Researcher: The site on the GST C-terminal domain of maleylacetoacetate isomerase maiA, from Aspergillus fumigatus, mixes nonpolar helical surface with several arginines. A binder has to cover the greasy parts while leaving each charge either water or a partner.

The target sequence is: NPEARAVVRTLVDIMSCDVQPVTNLRILKRVAPFGVDRAAWSKDLIEDGFRAYEAIAAKSAGLFSVGDSITMADVCLLPAVWGAERAGVKVEKFPTIYRVAQRLEEEDAVKRAHWRTQPDTPE

The starting minibinder, 65 residues long, is: SNILEIFVNIKDIDGFSDPKDLEKLMMIFFMIQDMKGTGYKEVDEVFLIVRDKNGEERTLRIRLN

Folding the sequences together gives this model.
């Protein structure tokens, strides 16, 4: 479905080009000497990207970001949600993003990937 | 600038019908997030190049520094 693939590509671009780069440590260090609060700056930019994603996903979503199957958009979304939470973003403000992220967390594959990076992993 | 390229082969980039593909990509994203958190200074960007069995490809550019 070419229309669905185009939506997926747009959502991927928002997360990979607009949201993930602003959590980049080098950018944050660069703006700090000018009196910019790093946490507030990151939060604002993340929320801008989340607004764009939400506006599109509200129209395209089924069980996941685009329909009922997991796509690359969902793969990019979940790490962005984790970064947003670390930056203090209230992801609940974005109902489609929030719902899809919670559903992705229920996937066994996601759970298996996640345990290897948890601070309380026995190894 | 130093760029790390990560190549990932999966079955279907548009559908992720094989749960091992999802697990693989999520593990890679967890690793990249960990690199951001530790200030991994020798790499400025990660290019994550995902290919499927049909020849479809997506490149994701993730800045670390």
């Amino acid at each position: 479905n070419p229309e669905a693939r185009a939506v997926v590509r747009t959502l991927v671009d928002i997360m990979s080009c607009d949201v993930q780069p602003v959590t980049n440590l080098r950018i944050l260090k660069r703006v700090a000497p000018f009196g910019v609060d790093r946490a507030a700056w990151s939060k604002d930019l993340i929320e801008d990207g989340f607004r764009a994603y939400e506006a599109i996903a509200a129209k395209s979503a089924g069980l996941f970001s685009v329909g009922d199957s997991i796509t690359m958009a969902d793969v990019c979304l979940l790490p962005a949600v984790w970064g947003a939470e670390r930056a203090g973003v209230k992801v609940e403000k974005f109902p489609t993003i929030y719902r899809v992220a919670q559903r992705l967390e229920e996937e066994d594959a996601v759970k298996r990937a996640h345990w290897r990076t948890q601070p309380d992993t026995p190894e | 600038s130093n760029i790390l390229e990560i190549f990932v082969n999966i079955k279907d980039i548009d559908g992720f019908s094989d749960p091992k593909d999802l697990e693989k990509l999520m593990m890679i994203f967890f690793m990249i997030q960990d690199m951001k958190g530790t200030g991994y200074k020798e790499v400025d960007e990660v290019f994550l190049i995902v290919r499927d069995k049909n020849g479809e490809e997506r490149t994701l550019r993730i800045r670390l520094n």

What kind of evidence is there?

Modeller: All structures and binding effects here are computational predictions, not experimental measurements. Each candidate is made from the best design so far and compared with it.

Researcher: Binder Asp44, in a loop, forms a salt bridge with target Arg26. What does D44Y do?

Modeller: Predicted binding hardly changes, so Asp44 stays. The tyrosine finds no steady partner, and the backbone hydrogen bond from binder Asn65 to target Asn24 also goes, suggesting that these contacts contribute little.

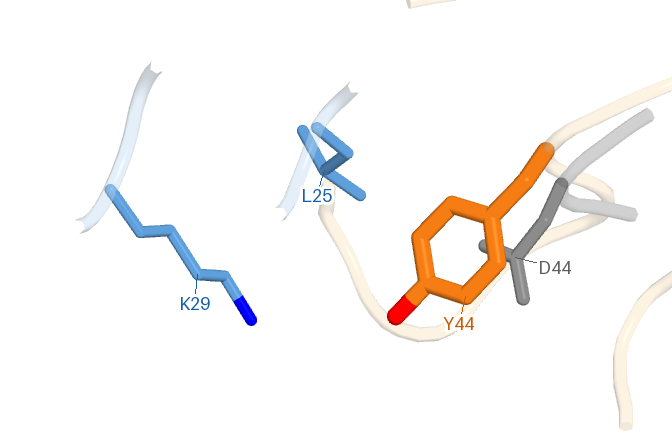
D44Y, with the old binder laid onto the new pose, the old side chain in gray, the new one in orange, and target Leu25 and Lys29 in blue. The close-ups each come from a single predicted structure, whose polar contacts are dashed; some don't hold up in repeat predictions, and the text doesn't count them.

Researcher: In the binder's helix, Met26 lies against target Val75, Leu78, Pro79 and Trp82. How does M26F fare?

Modeller: It is expected to make little difference and is not kept. Phe26 retains target Val75 and Leu78 but exchanges the others for Asp74 and Val110, while binder Leu22 loses target Ala109 and Val110. The gains and losses may cancel.

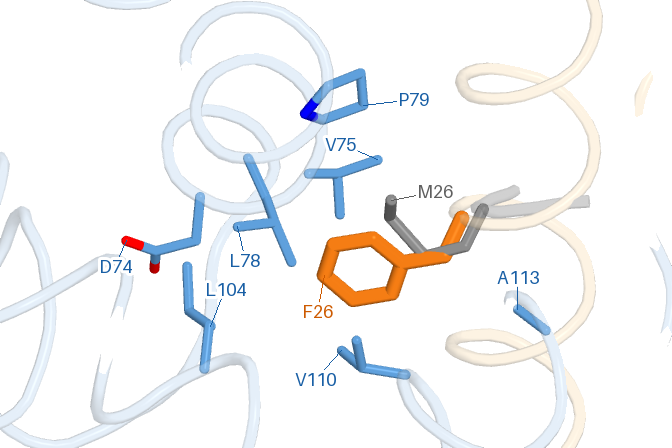
M26F among target Asp74, Val75, Leu78, Pro79 and Val110.

Researcher: Gln33, on the same helix, only grazes target Pro79. What about Q33V?

Modeller: Binding is predicted to stay about level, and Gln33 remains. Valine rests more fully against Pro79, while binder Asp44 loses its salt bridge with target Arg26.

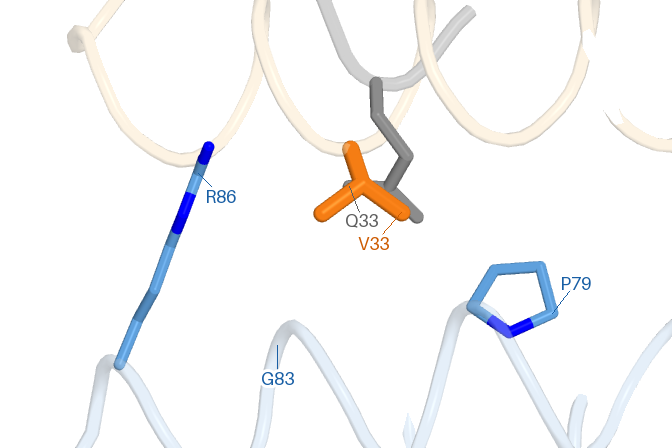
Q33V near target Pro79, Gly83 and Arg86.

Researcher: The binder's terminal Asn65 makes a backbone hydrogen bond to target Asn24 and touches Arg26. Does N65Q matter?

Modeller: No appreciable effect is predicted, so it is set aside. Gln65 touches target Leu25 instead of Arg26 and preserves the hydrogen bond, plausibly because a backbone interaction needs no particular side chain.

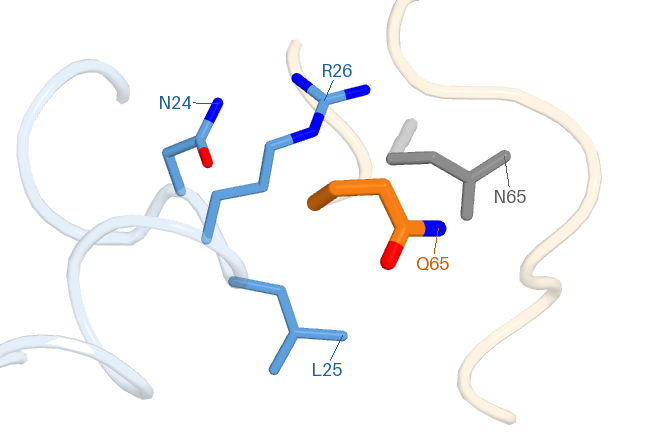
N65Q beside target Asn24, Leu25 and Arg26.

Researcher: Glu23, in the binder's helix, contacts target Ala109 and forms a salt bridge with Arg112. What happens with E23W?

Modeller: This replacement is expected to hurt badly and is dropped. The binder can no longer be placed reliably, so no new contacts can be described. Removing the arginine's charge partner and adding a bulky ring could both contribute.

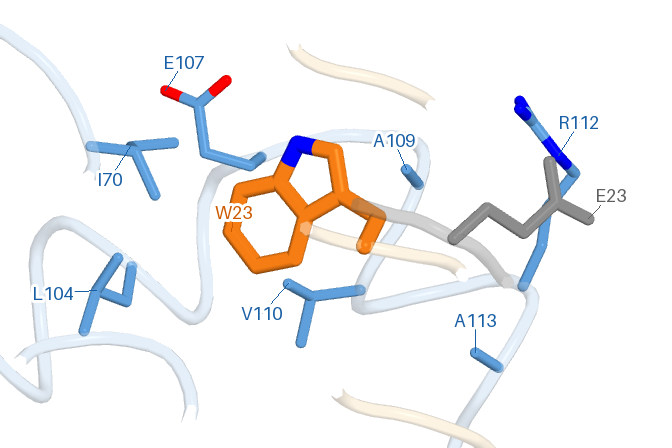
E23W with target Glu107, Ala109, Arg112 and Ala113.

Researcher: Binder Phe16 sits in a loop against target Ile70, Thr71, Met72 and Val75. What is predicted for F16R?

Modeller: It is predicted to boost binding, and this candidate becomes the best design so far. The pose shifts, leaving Arg16 against target Ser69. Binder Asp12 and Asp14 gain salt bridges with target Arg5 and Arg9 respectively, while binder Asp44 loses its own. The benefit may come from those new pairings more than from the arginine's direct contact.

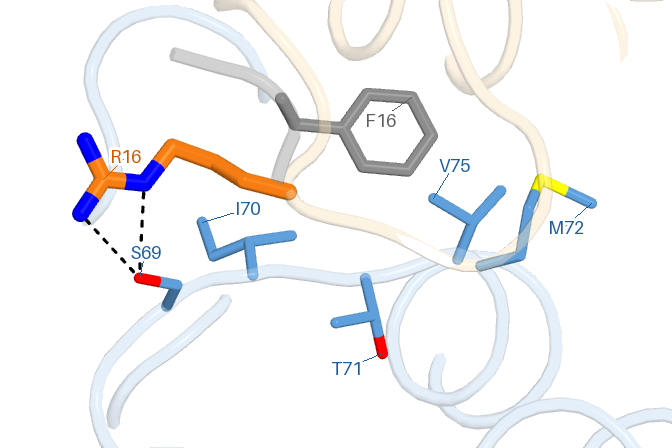
F16R beside target Ser69, Ile70, Thr71, Met72 and Val75.

Researcher: Binder Met26 still touches target Val75, Leu78, Pro79 and Trp82. How about M26N?

Modeller: That is predicted to diminish binding sharply, so methionine stays. No trustworthy bound arrangement emerges. Since phenylalanine is tolerated here, the likely problem is putting a short, polar amide where the target offers mainly nonpolar surface.

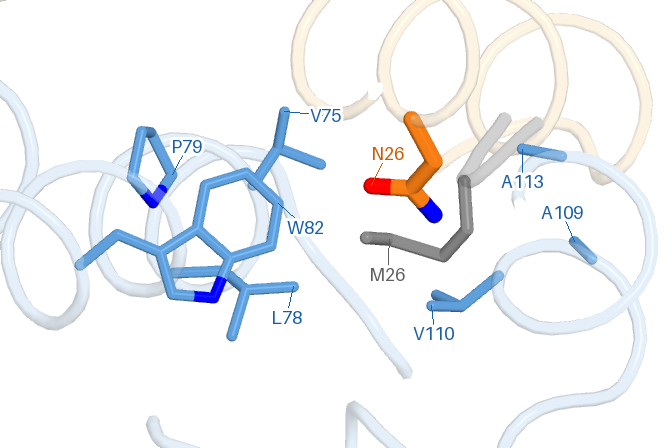
M26N among target Val75, Leu78, Pro79 and Trp82.

Researcher: With binder Arg16 resting against target Ser69, what does R16I do?

Modeller: It is expected to help and is carried forward. Ile16 contacts target Ile70, Thr71 and Met72, and its backbone hydrogen-bonds to that of Ile70. Binder Phe29, Phe30 and Leu60 gain contacts with target Cys76, Pro79 and Val12 respectively, although the salt bridges from binder Asp12 and Asp14 disappear. A compact nonpolar side chain may seat this loop better than either phenylalanine or arginine.

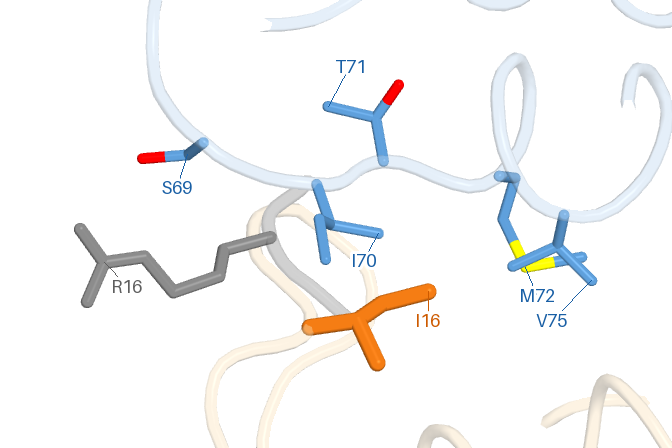
R16I beside target Ser69, Ile70, Thr71, Met72 and Val75.

Researcher: Gly37, in the binder's helix, has no lasting contact with the target. What follows from G37E?

Modeller: The replacement is predicted to boost binding greatly and joins the best design so far. Glu37 forms a salt bridge with target Arg86, and binder Leu25 gains contact with target Met72. Reaching a charge that glycine cannot is the likely explanation, and glutamate's greater preference for helices may add to it.

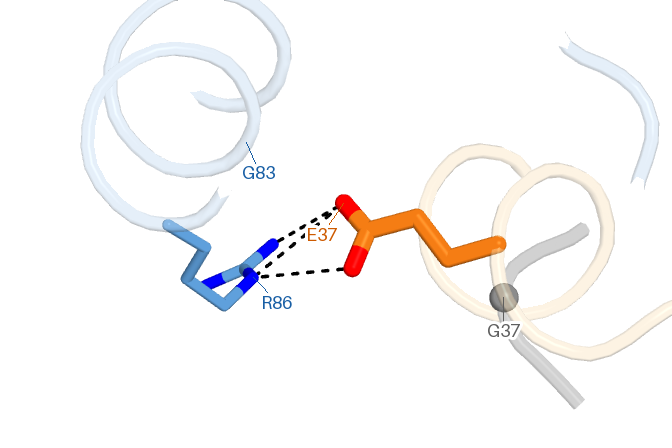
G37E near target Gly83 and Arg86.

Researcher: Binder Gln33 now lies against target Pro79. How does Q33I compare?

Modeller: It is expected to hurt severely, and Gln33 is retained. Ile33 still touches Pro79, binder Phe29 trades target Met72 for Pro79, and binder Glu37 adds contact with target Arg86. These changes do not explain so large a loss. Valine is tolerated in the starting design, so branching alone is unlikely to be the cause.

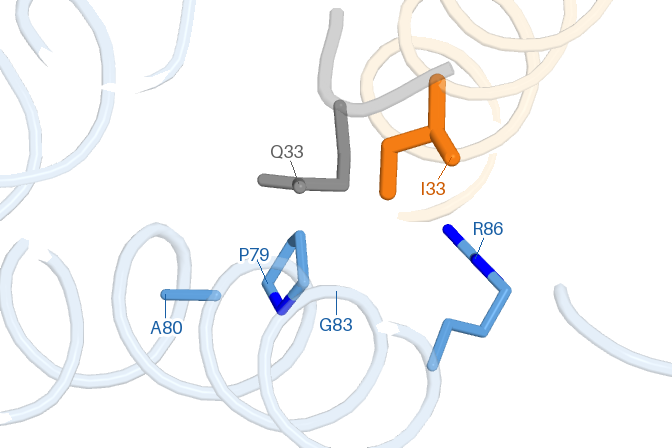
Q33I near target Pro79, Ala80, Gly83 and Arg86.

Researcher: In the best design so far, Met26 contacts target Val75, Leu78 and Pro79. What does M26F do in this setting?

Modeller: Again the prediction is essentially unchanged, and Met26 stays. The ring meets target Asp74, Val75, Leu78 and Val110. Binder Ile13 gains target Met72, but binder Leu22 loses target Val110 and binder Glu23 loses target Ala109. Phenylalanine seems to redistribute the packing without improving it.

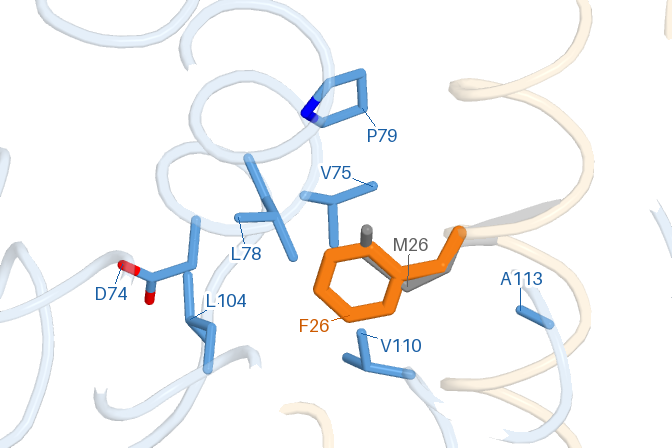
M26F with target Asp74, Val75, Leu78, Pro79 and Val110.

Researcher: Arg58, on the binder's third strand, forms a salt bridge with target Asp13. It also touches target Arg9 and hydrogen-bonds to its backbone, with their positive charges close together. What about R58M?

Modeller: Methionine is expected to help, and it is kept. Met58 lies against target Arg9, Val12 and Met72, and binder Ile13 and Val50 also gain contact with Met72. Relief from charge repulsion, together with fuller nonpolar packing, probably outweighs the lost polar bonds.

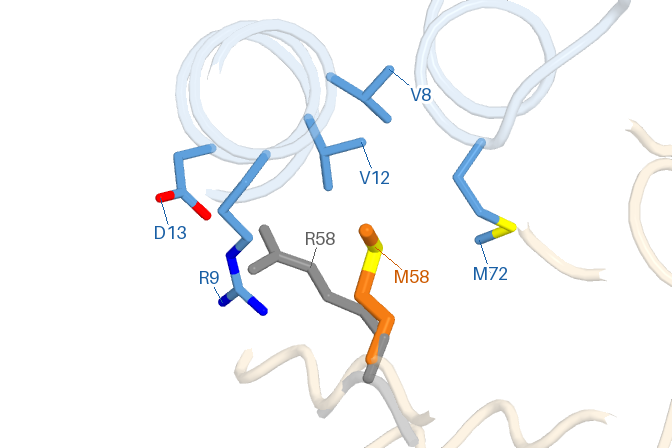
R58M among target Val8, Arg9, Val12, Asp13 and Met72.

Researcher: On that strand, binder Glu56 touches target Arg5 and forms a salt bridge with it. What is the effect of E56A?

Modeller: Predicted binding is much the same, so Glu56 remains. Alanine only brushes Arg5. The bridge may be worth little because pairing charges costs them some of their favorable contact with water.

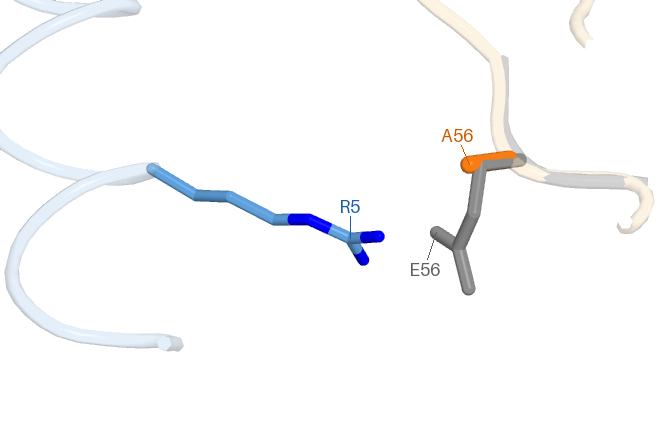
E56A beside target Arg5.

Researcher: Met27, in the binder's helix, meets target Ala113, Arg116 and Thr117. How does M27K turn out?

Modeller: It is expected neither to help nor to hurt and is not adopted. Lys27 keeps only Ala113, binder Glu23 loses a salt bridge with target Arg116, and binder Phe30 gains target Leu78. Methionine's wider contacts appear dispensable here.

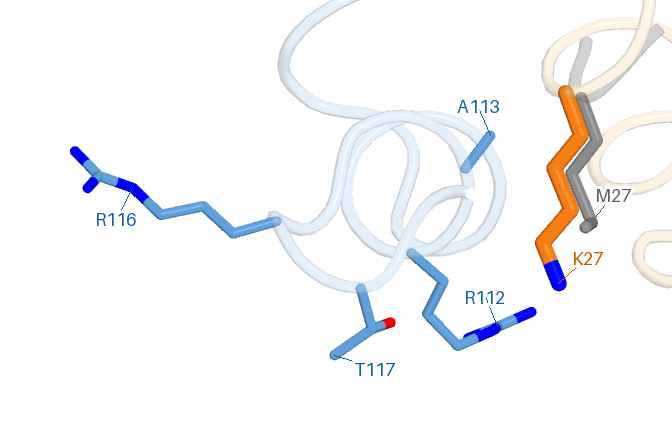
M27K near target Arg112, Ala113, Arg116 and Thr117.

Researcher: Early in the binder's helix, Pro19 makes glancing contact with target Ala109 and Arg112. And P19I?

Modeller: This candidate is predicted to bind about equally well, and proline stays. Ile19 merely skims Ala109. Binder Met26 takes over contact with target Val110 from binder Leu22, and binder Lys36 gains a hydrogen bond to the backbone of target Val19, with no apparent net benefit.

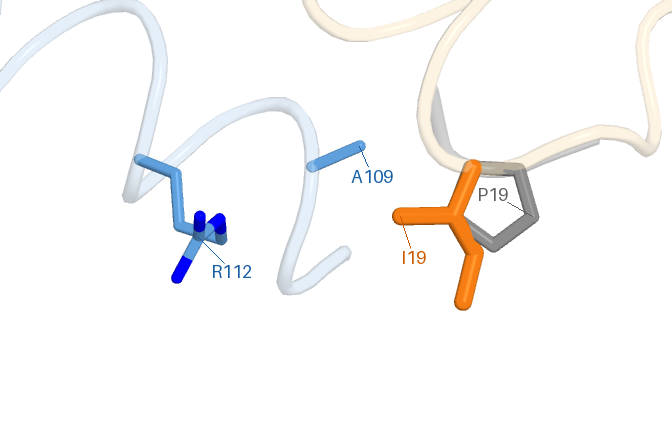
P19I near target Ala109 and Arg112.

Researcher: Binder Glu37 has its salt bridge with target Arg86. What does E37Y do?

Modeller: Tyrosine is predicted to diminish binding, so Glu37 is retained. Tyr37 lies against target Gly83 and Arg86, and binder Gln33 gains a hydrogen bond to the backbone of target Pro79. Binder Ile13 and Asp14 lose their packing against target Met72 and Arg5 respectively. The ring's contact probably cannot make up for the missing negative charge.

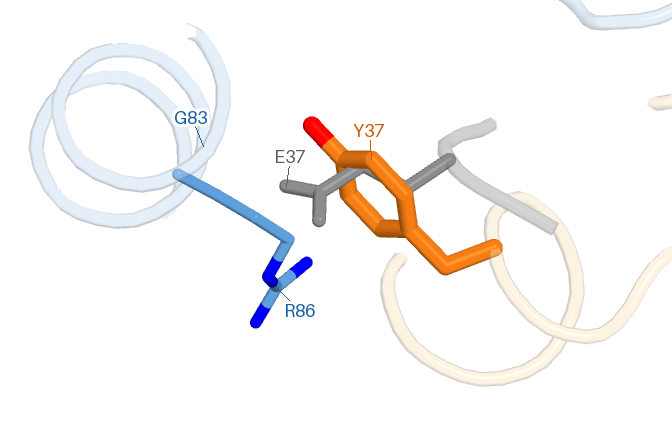
E37Y beside target Gly83 and Arg86.

Researcher: Which design comes out best overall?

Modeller: The one carrying F16I+G37E+R58M relative to the start, with position 16 changed by way of arginine. It is predicted to bind far better than the starting design, and its interface is modelled with confidence.

Its sequence is: SNILEIFVNIKDIDGISDPKDLEKLMMIFFMIQDMKETGYKEVDEVFLIVRDKNGEEMTLRIRLN

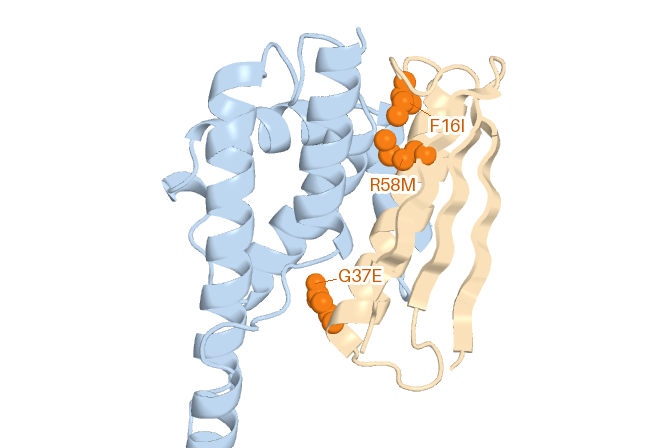
The whole final complex, with the target in pale blue, the binder in pale orange and the side chains of F16I+G37E+R58M as orange spheres.

Researcher: What does this target want from a binder?

Modeller: The predictions favor a nonpolar center with well-placed acids around it. The binder's helix lays Leu22, Leu25, Met26, Phe29 and Phe30 across a target surface that includes Ile70, Met72, Val75, Leu78, Pro79 and Trp82. Of those binder positions, only 26 is varied, and it accepts methionine or phenylalanine. Alongside, the predictions favor compact, nonpolar isoleucine at binder position 16, against target Ile70 to Met72, and uncharged methionine at 58, against target Arg9, Val12 and Met72.

Glutamate is favored at binder position 23, facing target Arg112 and Arg116, and at 37, facing target Arg86. Salt bridges are not all equal, though: those from binder positions 44 and 56 can go at little predicted cost. Binder positions 19, 27 and 65 also tolerate the replacements tried.

On the binder, the predictions argue against a short polar side chain at 26, aromatic rings in place of the acids at 23 and 37, isoleucine in place of Gln33, and a positive charge at 58 beside target Arg9.